# Side-chain changes in a minibinder against RuvA

The target was the RuvA subunit of the Holliday junction branch migration complex from Acidaminococcus. The site lay near the end of its chain, on two helical segments and a short stretch of loop.

Target sequence: MIGFITGRVDHIGTNFCLVDTQGVGYRIFLNTGDLSRIQVDQKVKIYTYLSVREDALQLFGFLSYDAYSLFTQLITVSGIGPKVAQGILSAAKVDAFYLAVKNRDLKFLTKLPGIGKKTAERLLLELKDMTGPEGLEEEGTGEGFDGEFPEDDTTTLGAVSEGLSYLGYTQGEIAQVLKKLKITADSRAEDLLKEALRLLARRS

Starting binder, 81 residues in three helices: HREARRFLAYLRFGAEYYFRALDAGPSAGEARRAARELEALLREFRRFLRRMPGQDDPAGQAAFRVLEALKRDFEAEAARQ

The two are predicted to dock like this:
Amino acid sequence: MIGFITGRVDHIGTNFCLVDTQGVGYRIFLNTGDLSRIQVDQKVKIYTYLSVREDALQLFGFLSYDAYSLFTQLITVSGIGPKVAQGILSAAKVDAFYLAVKNRDLKFLTKLPGIGKKTAERLLLELKDMTGPEGLEEEGTGEGFDGEFPEDDTTTLGAVSEGLSYLGYTQGEIAQVLKKLKITADSRAEDLLKEALRLLARRS
Amino acid sequence: HREARRFLAYLRFGAEYYFRALDAGPSAGEARRAARELEALLREFRRFLRRMPGQDDPAGQAAFRVLEALKRDFEAEAARQ
């Protein structure tokens, strides 16, 4: 989940914009209202939700954190996907939506695009405790991983290679970044993996 | 298998994004926001690891700890400002 992208608006399409971030053009899907509020060459900060599909990564964008927060809650409701949720945010202000949920206003909710009576009732049930952008309540897990990699010189580089391969980097990418690592007798695989990921991120 | 690969691509994209964001010199507010977003990502990753066969996979656990360290880097950055 990528929280936001900052950059210069390079292009505005019918349902997306391209934002130039240090020479990388991110295609960000925005609703029509938000597209009308930005201009080519404007410096922007766009909150984003990364939607992962079979062979595609799509960024859905929001000009406020409140809109982003509501979007992420909406897509947890059965029957509401990213396109429907974006349609809701085009049709209603965030505050008006939360008020409608708080007041159990079925008439308001069923007027929203893609929202029938069953979906509106599910919204009321599943979002009943939501009052604002902090509706993504922390889950009280607190369980972390405390494990460490075994320390072994050849195993250390092998563990870094395995970690990178786990994340889907190609063997060519792995080979190139391993050449750039500064390895000492005190190096830990976790620290080297972190540095490798930092180097891979910068080459883009 | 496809769903797993999609999630791992999401993690890779996210990891690269947040490493670039940290290197860009975030404000204290930006750093706190990134730390919260990484916390949410780590919760999703934890759920993913628990559902997968071989949930004790050392490579997956190592990737998880690196993202935790990245979150702590953002927290430290916010505290310095």
């Amino acid at each position: 989940m990528i929280g936001f992208i900052t950059g210069r608006v390079d292009h505005i399409g019918t349902n997306f914009c391209l934002v130039d971030t240090q020479g990388v053009g991110y295609r960000i899907f925005l609703n029509t209202g938000d597209l009308s509020r930005i201009q080519v060459d404007q410096k922007v900060k766009i909150y984003t939700y990364l939607s992962v599909r079979e062979d595609a990564l799509q960024l859905f964008g929001f000009l406020s954190y409140d809109a982003y927060s509501l979007f992420t809650q909406l897509i947890t409701v059965s029957g509401i996907g990213p396109k429907v949720a974006q349609g809701i945010l085009s049709a209603a202000k965030v505050d008006a939506f939360y008020l409608a949920v708080k007041n159990r206003d079925l008439k308001f909710l069923t007027k929203l695009p893609g929202i029938g009576k069953k979906t509106a009732e599910r919204l009321l049930l599943e979002l009943k405790d939501m009052t604002g952008p902090e509706g993504l309540e922390e889950e009280g897990t607190g369980e972390g991983f405390d494990g460490e990699f075994p320390e072994d010189d050849t195993t250390t580089l092998g563990a870094v290679s395995e970690g990178l391969s786990y994340l889907g980097y190609t063997q060519g990418e792995i080979a190139q970044v391993l050449k750039k690592l500064k390895i000492t007798a005190d190096s830990r695989a976790e620290d080297l993996l972190k540095e490798a990921l930092r180097l891979l991120a910068r080459r883009s | 298998h496809r769903e797993a690969r999609r999630f791992l691509a999401y993690l890779r994209f996210g990891a690269e994004y947040y490493f670039r964001a940290l290197d860009a010199g975030p404000s204290a507010g930006e750093a706190r926001r990134a730390a919260r977003e990484l916390e949410a990502l780590l919760r999703e990753f934890r759920r993913f690891l628990r559902r997968m066969p071989g949930q004790d996979d050392p490579a997956g656990q190592a990737a998880f700890r690196v993202l935790e360290a990245l979150k702590r880097d953002f927290e430290a950055e916010a505290a310095r400002q």

Each candidate was made from the best design so far and compared with it. All structures and binding outcomes came from computation rather than experiment.

## 1. Val66 to Thr

Binder Val66, in helix 3, rested against target Leu193 and Lys194. Changing it to Thr left the predicted hold on the target looser than at the start. Thr kept both neighbours, but the binder shifted and its Ala69 lost contact with Lys194. A hydroxyl probably suited this largely nonpolar spot less well than a methyl group. Val was retained.

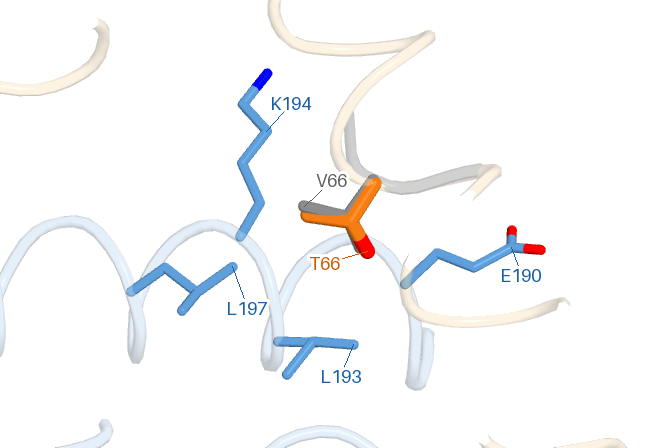
Val66 to Thr near target Leu193 and Lys194, with the old side chain gray, the new one orange and target residues blue. Dashes in these pictures mark polar contacts in a single prediction; the description keeps to bonds found in a majority of the models.

## 2. Ala69 to Ser

Binder Ala69, in helix 3, touched target Lys194. Once Ser took its place, the binder was predicted to bind more tightly. In a shifted pose, Ser preserved the contact and added a hydrogen bond to the lysine, a plausible source of the gain at little cost in bulk. The change was carried forward.

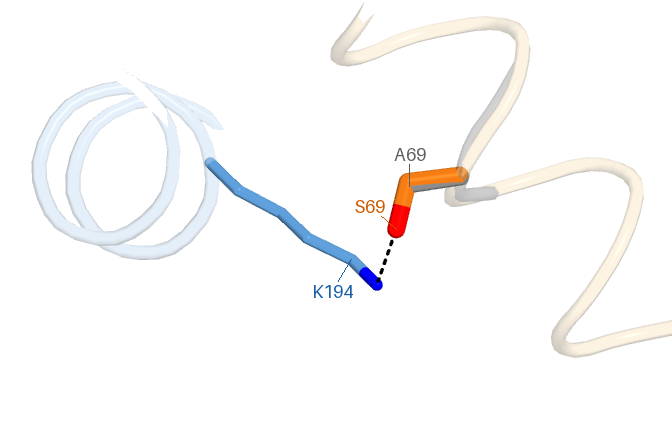
Ala69 to Ser beside target Lys194.

## 3. Arg12 to Thr

Binder Arg12, in helix 1, hydrogen-bonded to the backbone of target Leu167 and lay along Gly168 and Tyr169. With Thr there, the complex was expected to form far less readily. No reliable bound arrangement emerged. Thr was presumably too short to reach the target loop, and Arg stayed.

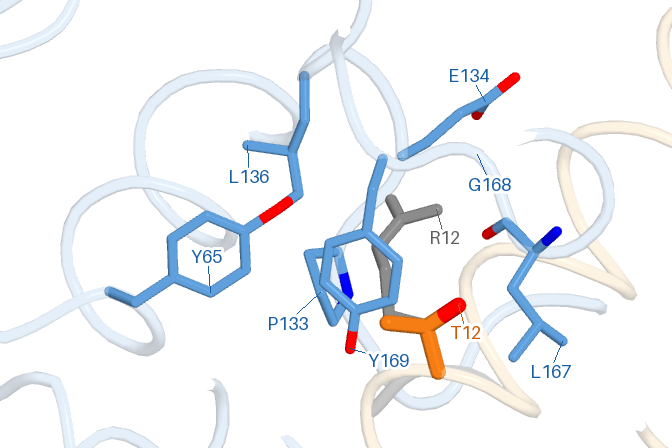
Arg12 to Thr, overlaid on the earlier pose, with target Leu167, Gly168 and Tyr169.

## 4. Arg12 to Tyr

The same binder arginine, which met target Leu167 through Tyr169, was changed to Tyr. When this was introduced, predicted binding declined sharply. The binder again could not be placed with confidence, suggesting that bulk alone did not replace arginine's flexible reach, charge and hydrogen-bond donors. The change was dropped.

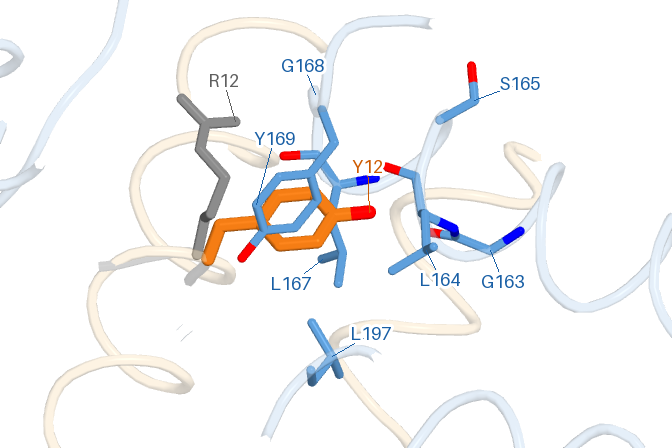
Arg12 to Tyr, overlaid on the earlier pose, with target Leu167, Gly168 and Tyr169.

## 5. Leu11 to Trp and Asp57 to Met

Binder Leu11, in helix 1, grazed target Leu167, while binder Asp57, in a loop, leaned on target Tyr166. Together, the changes to Trp and Met amounted to a large loss in computed binding. There was no dependable pose to inspect. Crowding by Trp or loss of the loop's charged side chain might have contributed, but the effects could not be separated. Neither change was kept.

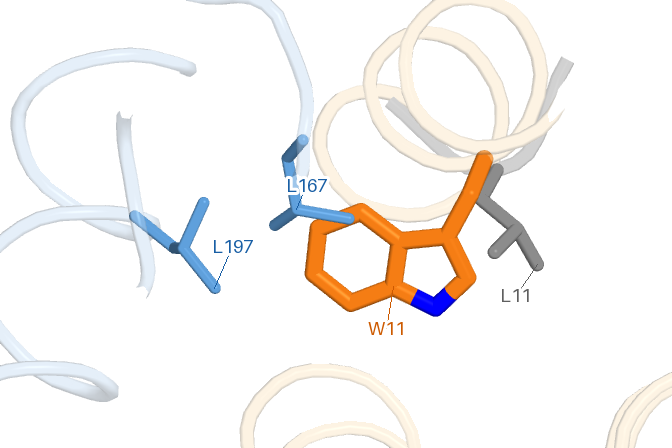
Leu11 to Trp, overlaid on the earlier pose, with target Leu167 and Leu197.

## 6. Leu8 to Trp

Binder Leu8, in helix 1, sat against target Tyr166. The Trp candidate was a large predicted regression from the best design so far. Its placement was uncertain, but the indole may have been too big for the space beside the tyrosine. Leu remained.

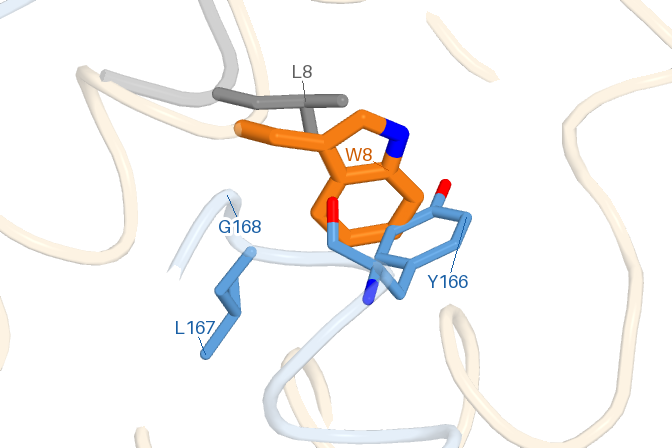
Leu8 to Trp, overlaid on the earlier pose, with target Tyr166, Leu167 and Gly168.

## 7. Glu16 to Leu

Binder Glu16, in helix 1, touched target Tyr169 and Ala201, hydrogen-bonded to that tyrosine and formed a salt bridge with target Arg203. Leu left the modelled grip far looser. The binder moved, and Leu lay against target Leu200 and Ala201. These nonpolar contacts apparently could not make up for the carboxylate's polar bonds, so Glu was retained.

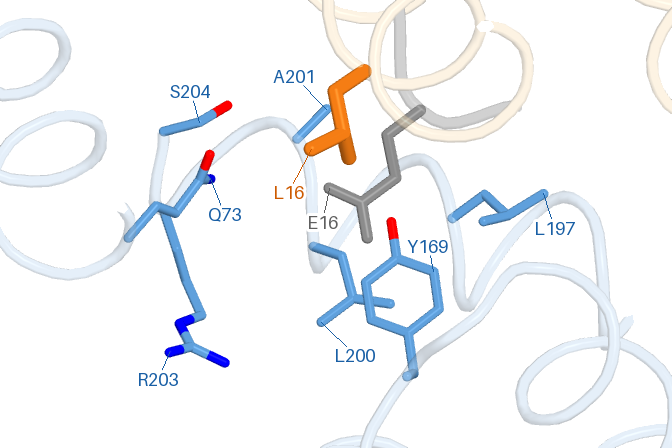
Glu16 to Leu among target Tyr169, Leu200, Ala201 and Arg203.

## 8. Ala63 to Val

Binder Ala63, in helix 3, contacted target Leu167. Once it became Val, predicted binding was tighter. Val reached target Gly163 as well as Leu167, probably filling space left by glycine's lack of a side chain. The pose shifted and binder Arg12 lost its hydrogen bond to the Leu167 backbone, so that particular bond appeared dispensable. Val63 was carried forward with Ser69.

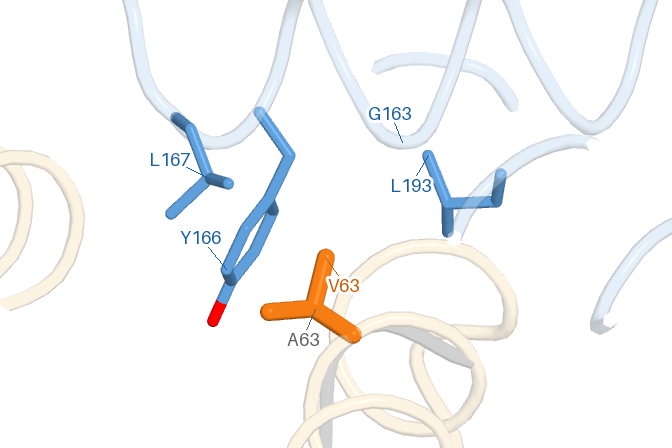
Ala63 to Val near target Gly163 and Leu167.

## 9. Gly29 to Asn

Binder Gly29, in helix 2, had no lasting contact with the target. With Asn there, the complex was expected to form about as readily. Although the pose shifted, Asn found no consistent partner either, which likely explained the indifference. The change was not kept.

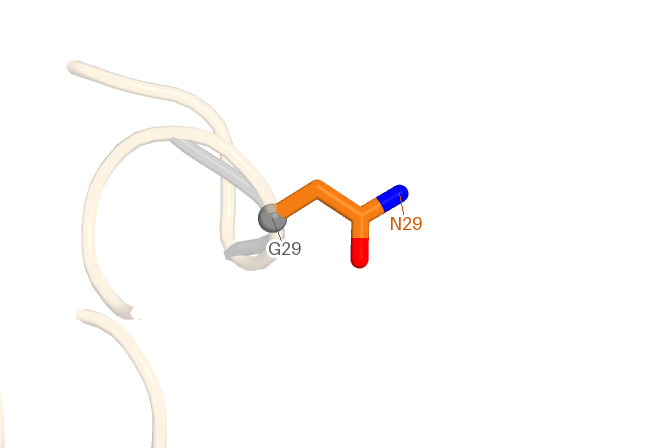
Gly29 to Asn, with no target residue near enough to be drawn.

## 10. Val66 to Leu

Binder Val66 now lay among target Glu190, Leu193 and Lys194. When Leu was introduced, computed binding declined. Leu exchanged Glu190 for target Leu197, and the repositioned binder brought its Phe13 against target Tyr26 and Leu59, and its Ala15 against target Leu197. These added contacts did not explain the decline, though the longer side chain may have disturbed the overall fit. Val stayed.

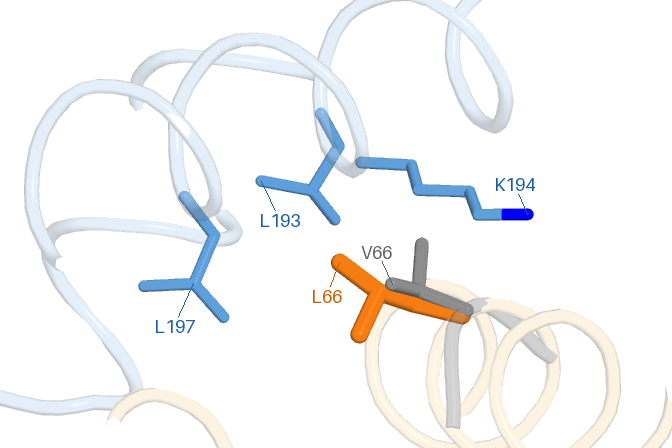
Val66 to Leu beside target Leu193, Lys194 and Leu197.

## 11. Leu49 to Ile

Binder Leu49, in helix 2, only brushed target Tyr166. The change to Ile made little difference to predicted binding. The pose shifted, but Ile remained just as peripheral, and either isomer seemed adequate at this edge of the interface. Leu was retained.

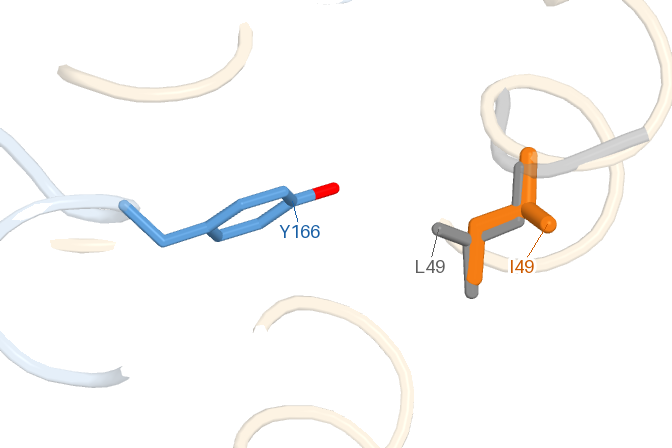
Leu49 to Ile near target Tyr166.

## 12. Phe19 to Tyr

Binder Phe19, in helix 1, nestled against target Lys194, Leu197 and Arg198. The Tyr candidate was a modelled step back from the best design so far. The ring kept those neighbours, but the binder shifted and its Ser69 no longer packed against Lys194. The added hydroxyl may have fitted poorly on a patch formed by leucine and the hydrocarbon stems of basic residues. Phe remained.

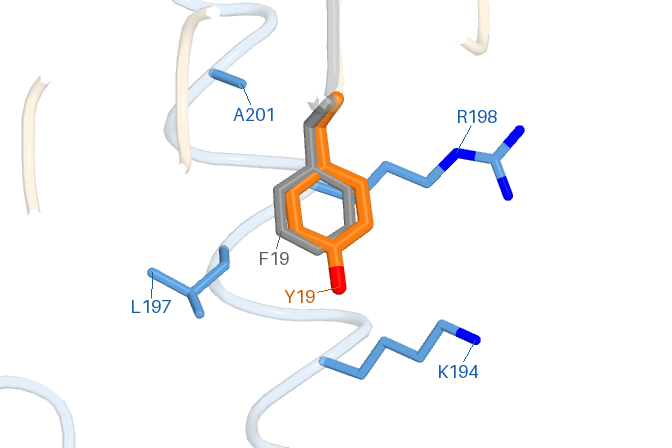
Phe19 to Tyr among target Lys194, Leu197 and Arg198.

## 13. His1 to Ser and Ala62 to Leu

Binder His1, at the chain's tip, had no regular target partner, and binder Ala62, in helix 3, scarcely reached target Leu193. Once they became Ser and Leu, the binder was predicted to bind more tightly. In the shifted pose Ser1 remained unengaged, whereas Leu62 met target Ala159, Ala189, Glu190 and Leu193. Filling this space between the target helices was the likelier cause, although neither change was tested alone. Both were carried forward.

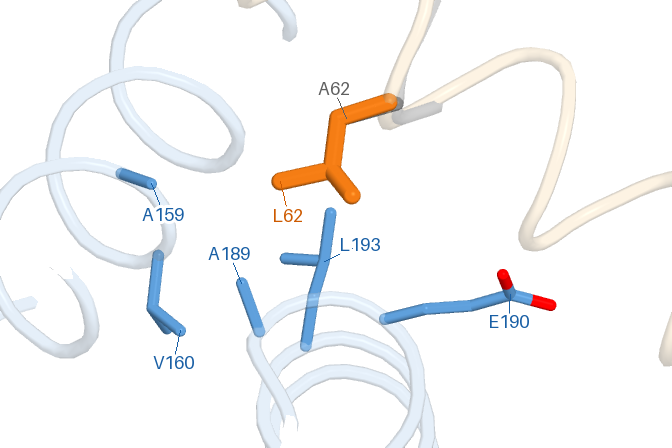
Ala62 to Leu among target Ala159, Ala189, Glu190 and Leu193.

## 14. Leu8 to Val

Binder Leu8 still rested on target Tyr166. With Val there, the complex was expected to form about as readily as before. The binder shifted, and Val touched target Leu167 as well as Tyr166. Taken with the Trp result, this suggested room for a modest aliphatic group but not a bulky ring system. Leu was kept.

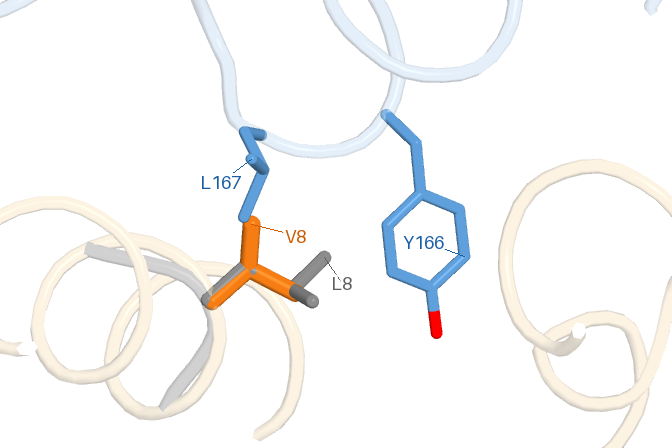
Leu8 to Val beside target Tyr166 and Leu167.

## 15. Phe19 to Arg

Binder Phe19 still lay across target Lys194, Leu197 and Arg198. When Arg was introduced, predicted binding fell steeply. Arg touched target Leu197, Arg198 and Ala201 but not Lys194. New contacts from binder Ala15 to target Leu197 and from binder Val63 to target Tyr166 did not compensate. As with Tyr, polarity seemed unwelcome, and a positive charge near basic target residues probably added repulsion. The change was dropped.

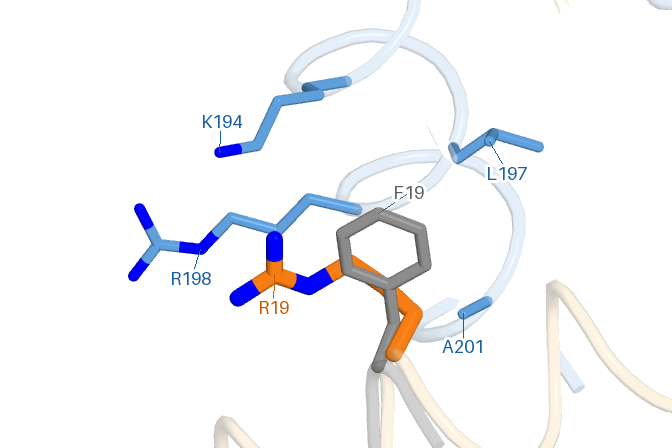
Phe19 to Arg among target Lys194, Leu197, Arg198 and Ala201.

## The resulting design and the target's preferences

Candidate 13 was the best overall, with predicted binding far better than that of the start. It carried His1 to Ser, Ala62 to Leu, Ala63 to Val and Ala69 to Ser.

Final sequence: SREARRFLAYLRFGAEYYFRALDAGPSAGEARRAARELEALLREFRRFLRRMPGQDDPAGQLVFRVLESLKRDFEAEAARQ

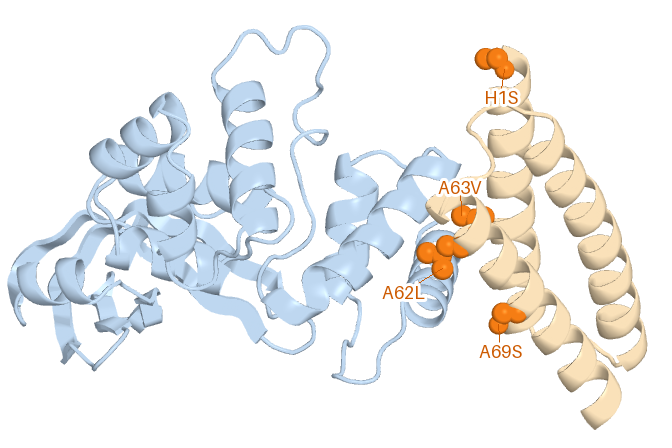
The whole final complex, with the target pale blue, the binder pale orange and side chains that differ from the start as orange spheres.

The predictions favored a closely fitted nonpolar centre on binder helices 1 and 3. It comprised Leu or Val at position 8 against target Tyr166, Phe at 19 against target Leu197, Val at 63 over target Gly163, Val at 66 beside target Leu193 and, probably, Leu at 62 between the target helices.

Around that centre, they favored Arg at binder position 12 reaching the target loop backbone, Glu at 16 bonding to target Tyr169, and Ser at 69 bonding to target Lys194. The final model also held salt bridges from binder Asp23 to target Arg198 and Arg202, binder Arg65 to target Glu190, and binder Asp73 to target Lys194, although these positions were never varied.

The predictions argued against a bulky ring at binder position 8, giving up Arg12 or Glu16, a hydroxyl or positive charge at 19, and a polar or longer side chain at 66.